# An antibody Fv against dihydrodipicolinate reductase

The target, dihydrodipicolinate reductase from Paracoccaceae: MITAIFLSLMATSAAAQETLIKRSDFLSAVATNILEIRLLSLQLKVLDSGEITGKAFGRGVTGSWEWTDGFFCRSMTWGDRELEYNCQQVKKDGASLIFTSDKGTGRSATFYLRPETQ

The starting Fv: VH: QVQLVQSGAEVKKPGASVKVSCKASGYTFTYALINWMRQAPGQGLEWMGWIFTDAPFTTYADKFQGRVTFTLDTSISTAYMELSRLRSDDTAVYYCARALWIDLTEKEMDIWGQGTLVTVSS VL: DVVMTQSPLSLPVTLGQPASISCRSSQSLVHSDGNSKFHWYLQKPGQSPQLLIYEASNRYSGVPDRFSGSGSGTDFTLKISRVEAEDVGVYYCMQDVDYLGTFGQGTKLEIK

Backbone model:
Amino acid sequence: MITAIFLSLMATSAAAQETLIKRSDFLSAVATNILEIRLLSLQLKVLDSGEITGKAFGRGVTGSWEWTDGFFCRSMTWGDRELEYNCQQVKKDGASLIFTSDKGTGRSATFYLRPETQ
Amino acid sequence: QVQLVQSGAEVKKPGASVKVSCKASGYTFTYALINWMRQAPGQGLEWMGWIFTDAPFTTYADKFQGRVTFTLDTSISTAYMELSRLRSDDTAVYYCARALWIDLTEKEMDIWGQGTLVTVSS
Amino acid sequence: DVVMTQSPLSLPVTLGQPASISCRSSQSLVHSDGNSKFHWYLQKPGQSPQLLIYEASNRYSGVPDRFSGSGSGTDFTLKISRVEAEDVGVYYCMQDVDYLGTFGQGTKLEIK
Repeated sequence: MITAIFLSLMATSAAAQETLIKRSDFLSAVATNILEIRLLSLQLKVLDSGEITGKAFGRGVTGSWEWTDGFFCRSMTWGDRELEYNCQQVKKDGASLIFTSDKGTGRSATFYLRPETQ
Repeated sequence: QVQLVQSGAEVKKPGASVKVSCKASGYTFTYALINWMRQAPGQGLEWMGWIFTDAPFTTYADKFQGRVTFTLDTSISTAYMELSRLRSDDTAVYYCARALWIDLTEKEMDIWGQGTLVTVSS
Repeated sequence: DVVMTQSPLSLPVTLGQPASISCRSSQSLVHSDGNSKFHWYLQKPGQSPQLLIYEASNRYSGVPDRFSGSGSGTDFTLKISRVEAEDVGVYYCMQDVDYLGTFGQGTKLEIK
């Protein structure tokens, strides 16, 4: 019966969003990947050392991060502009990470996890 | 006060080009996406694309690719939209709107220009 | 391309009564519940559009609390608990999940 195939497609929608609470789970997601938003020419590398490096709109990003109470807390400089310290909730959704500012109450940005060896 | 002020209404013939300006005041111009929309008479809003104001990175909706160009003059905090090879169905009110770029995160379009009527007729 | 479908397209309402507008996207706008790249705008007669609700459920500054947004994924709703005369206009839903915007067709709210 063909009707079972249609129901199976509806049941296979990706729903495995996971809030990352442990620093080790976050590092597992980022250690071998570049965080990317291609339309914004945005690439970030988040290092185990606590450093952030990358580019956005062709200008350099540098910064630092720490994992505090289940949040990604970071400071960054983009070009000549300092970005405010902010603690962010991190969710993993397949090949993407979703960062939500203000400990999960603010606005979100979704980064694609692109393997660094690419 | 934060505002976007657009250039005045234009009347054009088919085949011409039009360039609409959008001047920002009351905030730091270089940290936004300026979005462009249009609205034909009696119709809904149609998104045309955006330009990043700190560097001229652009994205155009597929429908307008090849006919629209966004540019900037950052010395006067102004964005421009130029639409070429005009047709009568390009008659619309054209809007600019800012979406702030803060903390490497795009915000919603919170401030809109007043609109610019472009009429294309023979 | 993400298609945004609004319902109803025309909404006559008696003053003081509730109103509800639905918007469905052809693709999931999910980053998570309440963090969707989905927004509501109001265009009052003769005016530019103005932001009402950002990221599905957050009221923009100065928007009265009779406006509320809800939904996630593909189905979103704007509610007005008690319609006032100043609420007349065309309501648009909008998505920008991949930094490529799409508007719904609009819902014209009128006082009957």

The site spans several target strands and their loops. The heavy chain faces a hydrophobic patch around target L40, F57 and W78, bordered by R59 and R81, while the light chain lies mainly along target R107 to T110. Numbering is sequential along each chain. The structures and binding effects described here may be plausible, but all are computed rather than measured.

## CDR-L1 and the edge of the site

The first variant carries light-chain G34R, replacing a glycine with no lasting target contact. Predicted affinity is higher, and this variant becomes the template, the design on which further edits are made. The arginine hydrogen-bonds to the backbone of target T105, which probably outweighs the loss of light-chain H31's contacts with target T110.

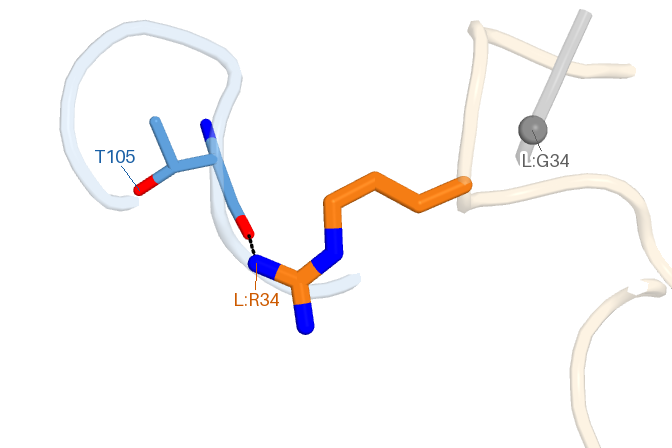
Light-chain G34R beside target T105, with the old side chain gray, the new one orange and the target's residues blue. Throughout, dashed lines are the polar contacts of just the one model drawn; the text goes by what most predictions agree on, which may be fewer bonds.

Light-chain K37Y replaces a lysine that hydrogen-bonds to the backbone of target S108. The modelled interaction gets weaker, so the lysine stays. The tyrosine only grazes target S108, A109 and T110, apparently a poor exchange for that bond.

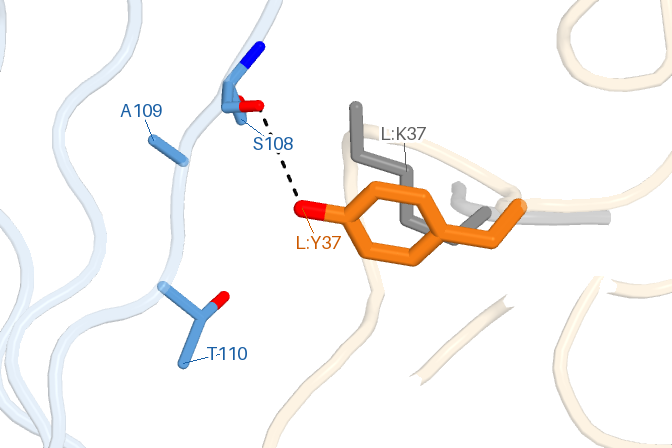
Light-chain K37Y with target S108, A109 and T110.

## The heavy chain over the hydrophobic patch

Heavy-chain F52V removes a ring that rests against target F57 and W78. Predicted affinity is lower, and the edit is dropped. Valine still meets target F57 but seems too short to reach W78.

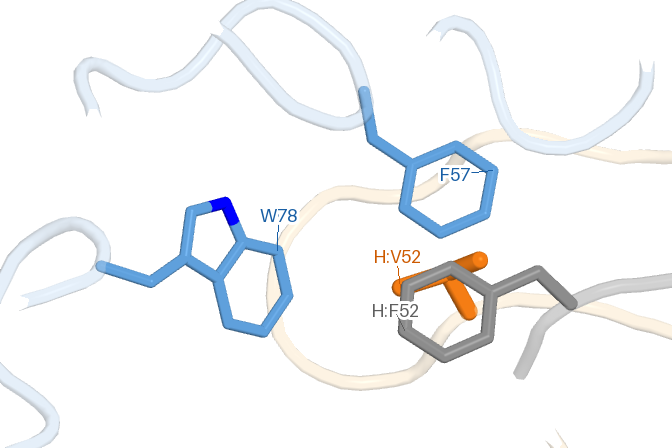
Heavy-chain F52V with target F57 and W78.

In CDR-H3, heavy-chain W101F changes the residue lying against target L40, F57 and W78. The modelled interface improves greatly, and the edit joins the template. Phenylalanine keeps all three partners, and heavy-chain F101 and I102 gain backbone hydrogen bonds to target R81. The smaller ring may let the loop settle while still covering the patch.

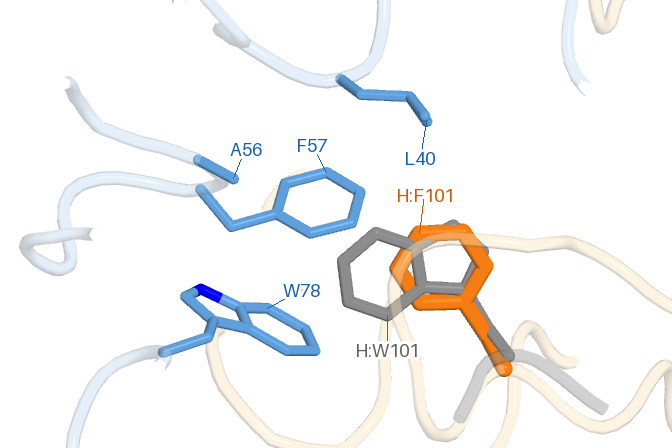
Heavy-chain W101F with target L40, A56, F57 and W78.

Heavy-chain F52V is now made on this template, where the ring still touches target F57 and W78. The modelled interaction gets much weaker, and phenylalanine is retained. Valine again loses target W78, suggesting that the ring's reach matters with either aromatic at heavy-chain position 101.

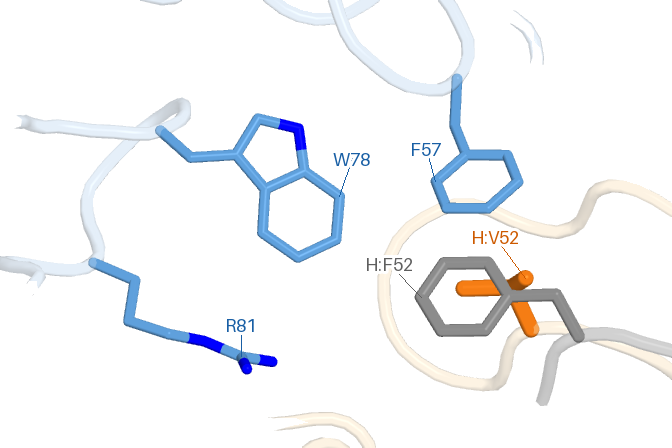
Heavy-chain F52V with target F57, W78 and R81.

The next variant pairs heavy-chain L33F and K107Y. The leucine only brushes target F57, and the lysine lies against the like-charged target R107. Predicted affinity is higher, and both edits are carried forward. Heavy-chain F33 reaches target L40 and F57, while heavy-chain Y107 meets target R107 without a positive charge. Fuller packing, relief of repulsion or both could be responsible.

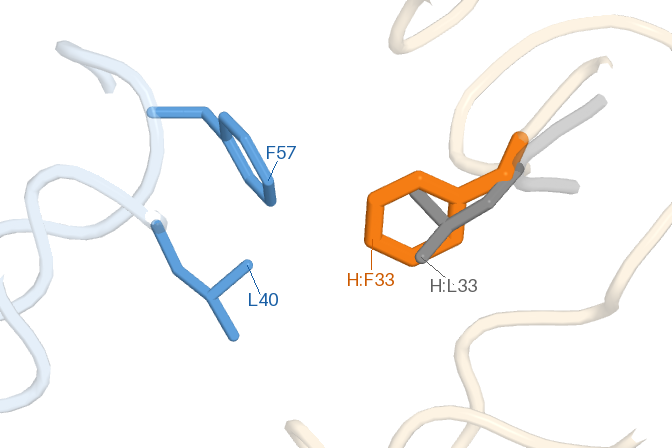
Heavy-chain L33F with target L40 and F57.

Heavy-chain F33L and F57H together replace two rings, the first touching target L40 and F57, the second target S41 and F57. The modelled interface deteriorates, and neither edit is kept. The histidine stays against target F57 and hydrogen-bonds to target S41 and the L39 backbone, but the leucine scarcely reaches the patch. Lost packing may outweigh the new bonds, though the edits cannot be judged separately.

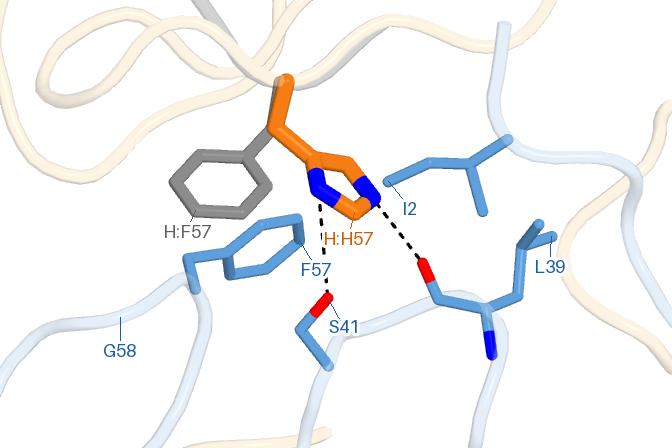
Heavy-chain F57H with target I2, L39, S41, F57 and G58.

Heavy-chain F101S puts a small polar residue where a ring covers target L40, F57 and W78. Predicted affinity is lower, so the template stands. Serine makes a backbone hydrogen bond to target R81 but gives up the packing, which that bond apparently cannot replace.

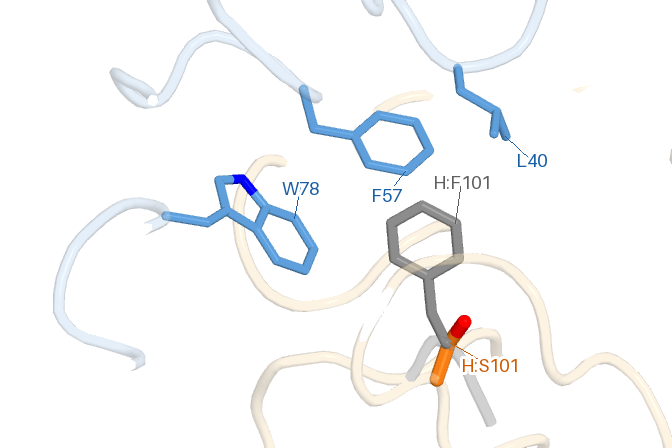
Heavy-chain F101S with target L40, F57 and W78.

## The polar rim

Heavy-chain D54R comes with light-chain S32N. The aspartate forms a salt bridge with target R59, and the serine hydrogen-bonds to target S108. Predicted affinity is about the same, and the template is unchanged. The arginine sits near the like-charged target R59 but pairs with target D80, perhaps compensating, while the asparagine only skims target Q17, K91 and T100.

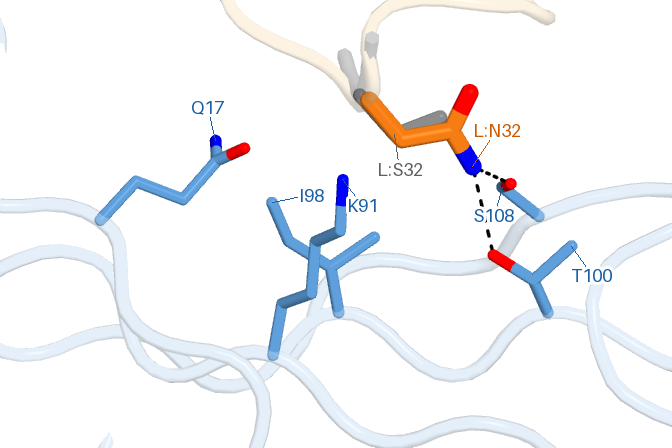
Light-chain S32N with target Q17, K91, I98, T100 and S108.

Light-chain D33L replaces an aspartate that pairs with target K91. The modelled interaction holds steady, and the edit is not adopted. Leucine finds no regular partner, so the salt bridge probably contributes little, as is common for ion pairs near solvent.

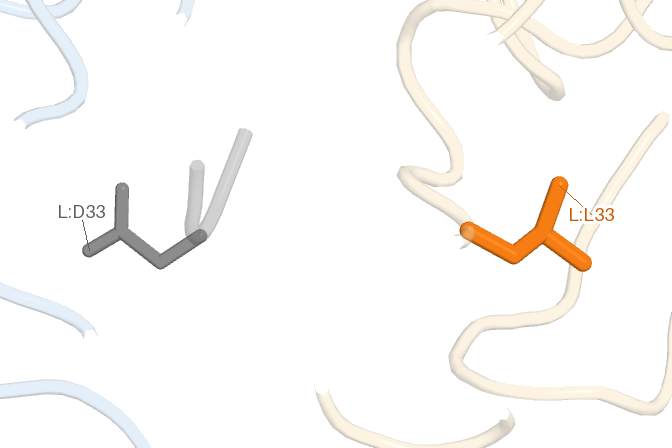
Light-chain D33L, with the old binder laid onto the new pose and no target residue near enough to draw.

Light-chain N35D and Y54R are made together. The asparagine hydrogen-bonds to target S108 and the G106 backbone, and the framework tyrosine lies against target R107. Predicted affinity is essentially unchanged, and the template stays. The aspartate loses those bonds, and the arginine brings like charge near target R107. New contacts from heavy-chain T105 and Y107 to that same target residue may offset the cost.

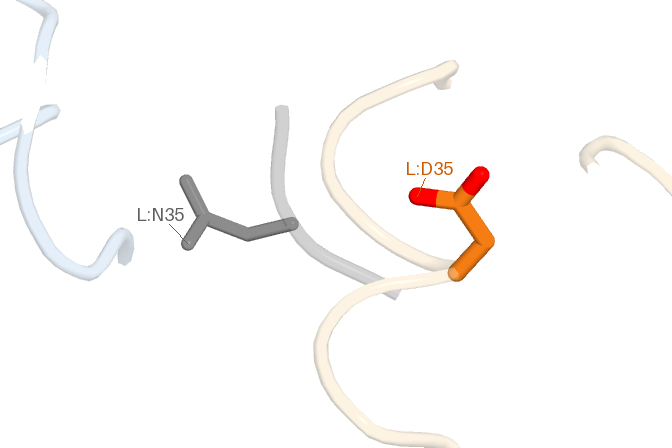
Light-chain N35D, with the old binder superposed on the new pose and no target residue within drawing range.

## Around target R107 and L40

Heavy-chain F101S returns alongside heavy-chain T105W. The phenylalanine covers target L40, F57 and W78, whereas the threonine lightly touches target R107, S108 and A109. The modelled interface deteriorates sharply, and both edits are discarded. Tryptophan reaches target A109 and F111, while serine again offers only a backbone bond to target R81. Since serine alone costs less, the bulky tryptophan may disturb the loop further.

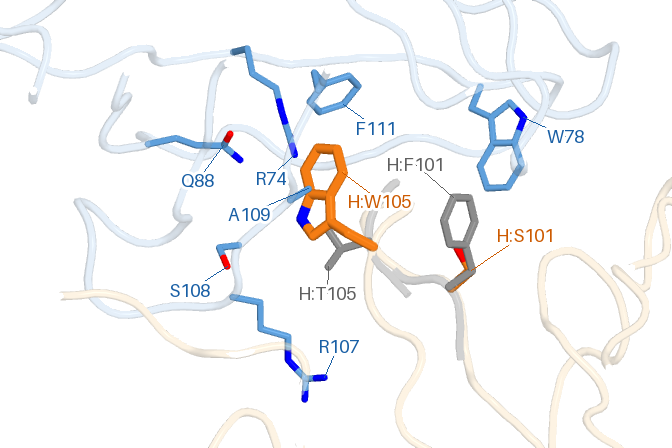
Heavy-chain T105W and F101S with target R74, W78, Q88, R107, S108, A109 and F111.

Light-chain Y54L exchanges the tyrosine resting on target R107 for a branched aliphatic residue. Predicted affinity is much lower, so tyrosine remains. Leucine hardly reaches the arginine, and heavy-chain F33 and F101 both lose target L40. Tyrosine and arginine each offer a long side chain with a flat, polar end, which may explain why arginine, at least alongside light-chain N35D, is tolerated where leucine is not.

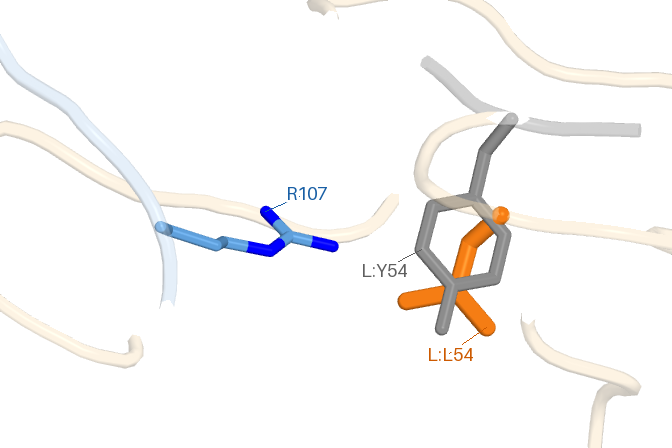
Light-chain Y54L with target R107.

Heavy-chain W50Y alters a residue spanning target L39, L40 and F57. The modelled interaction becomes far weaker, and the template keeps tryptophan. Tyrosine merely brushes target L39 and L40 and loses F57, probably because a single ring cannot cover the same area.

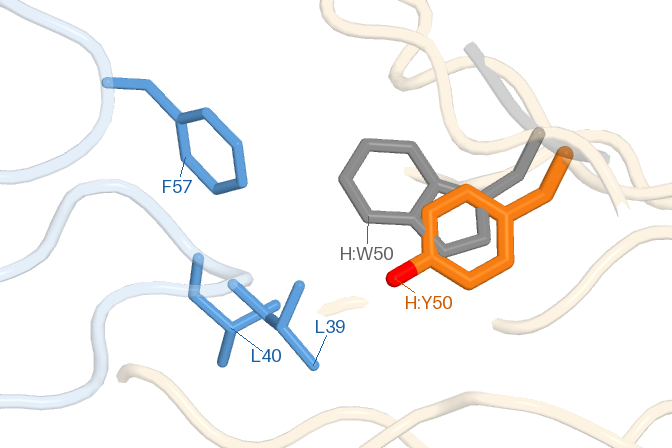
Heavy-chain W50Y with target L39, L40 and F57.

## The whole interface

The best-ranked design combines light-chain G34R with heavy-chain L33F, W101F and K107Y. Its predicted affinity is far higher than the starting Fv's, and its interface is modelled with confidence.

Its sequence: VH: QVQLVQSGAEVKKPGASVKVSCKASGYTFTYAFINWMRQAPGQGLEWMGWIFTDAPFTTYADKFQGRVTFTLDTSISTAYMELSRLRSDDTAVYYCARALFIDLTEYEMDIWGQGTLVTVSS VL: DVVMTQSPLSLPVTLGQPASISCRSSQSLVHSDRNSKFHWYLQKPGQSPQLLIYEASNRYSGVPDRFSGSGSGTDFTLKISRVEAEDVGVYYCMQDVDYLGTFGQGTKLEIK

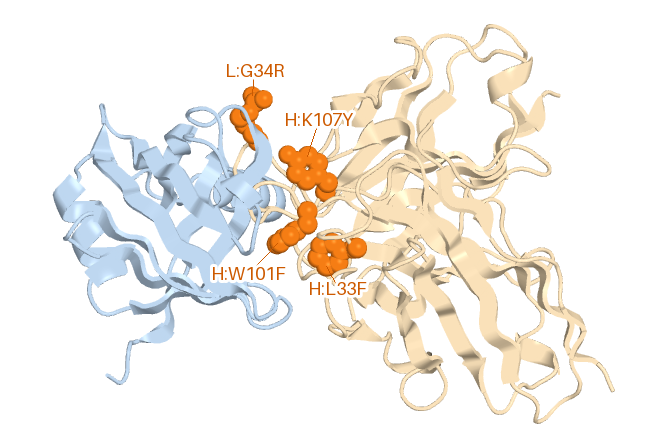
The final complex, with the target pale blue, the binder pale orange and the side chains that differ from the start as orange spheres.

The predictions favor aromatic cover of target L40, F57 and W78, with ring size matched to position: tryptophan at heavy-chain 50 and phenylalanine at heavy-chain 52 and 101. Heavy-chain F33 and Y107 are favored as a pair, the latter joining light-chain Y54 against target R107. Along the neighboring target backbone, the models prefer the long hydrogen-bond donors light-chain R34 and K37.

The rim salt bridges to target R59 and K91 appear more negotiable. The changes to avoid, by these predictions, are those that shrink a side chain until it leaves the hydrophobic patch, or that put leucine at light-chain 54. New contacts elsewhere do not repay those losses in the modelled variants.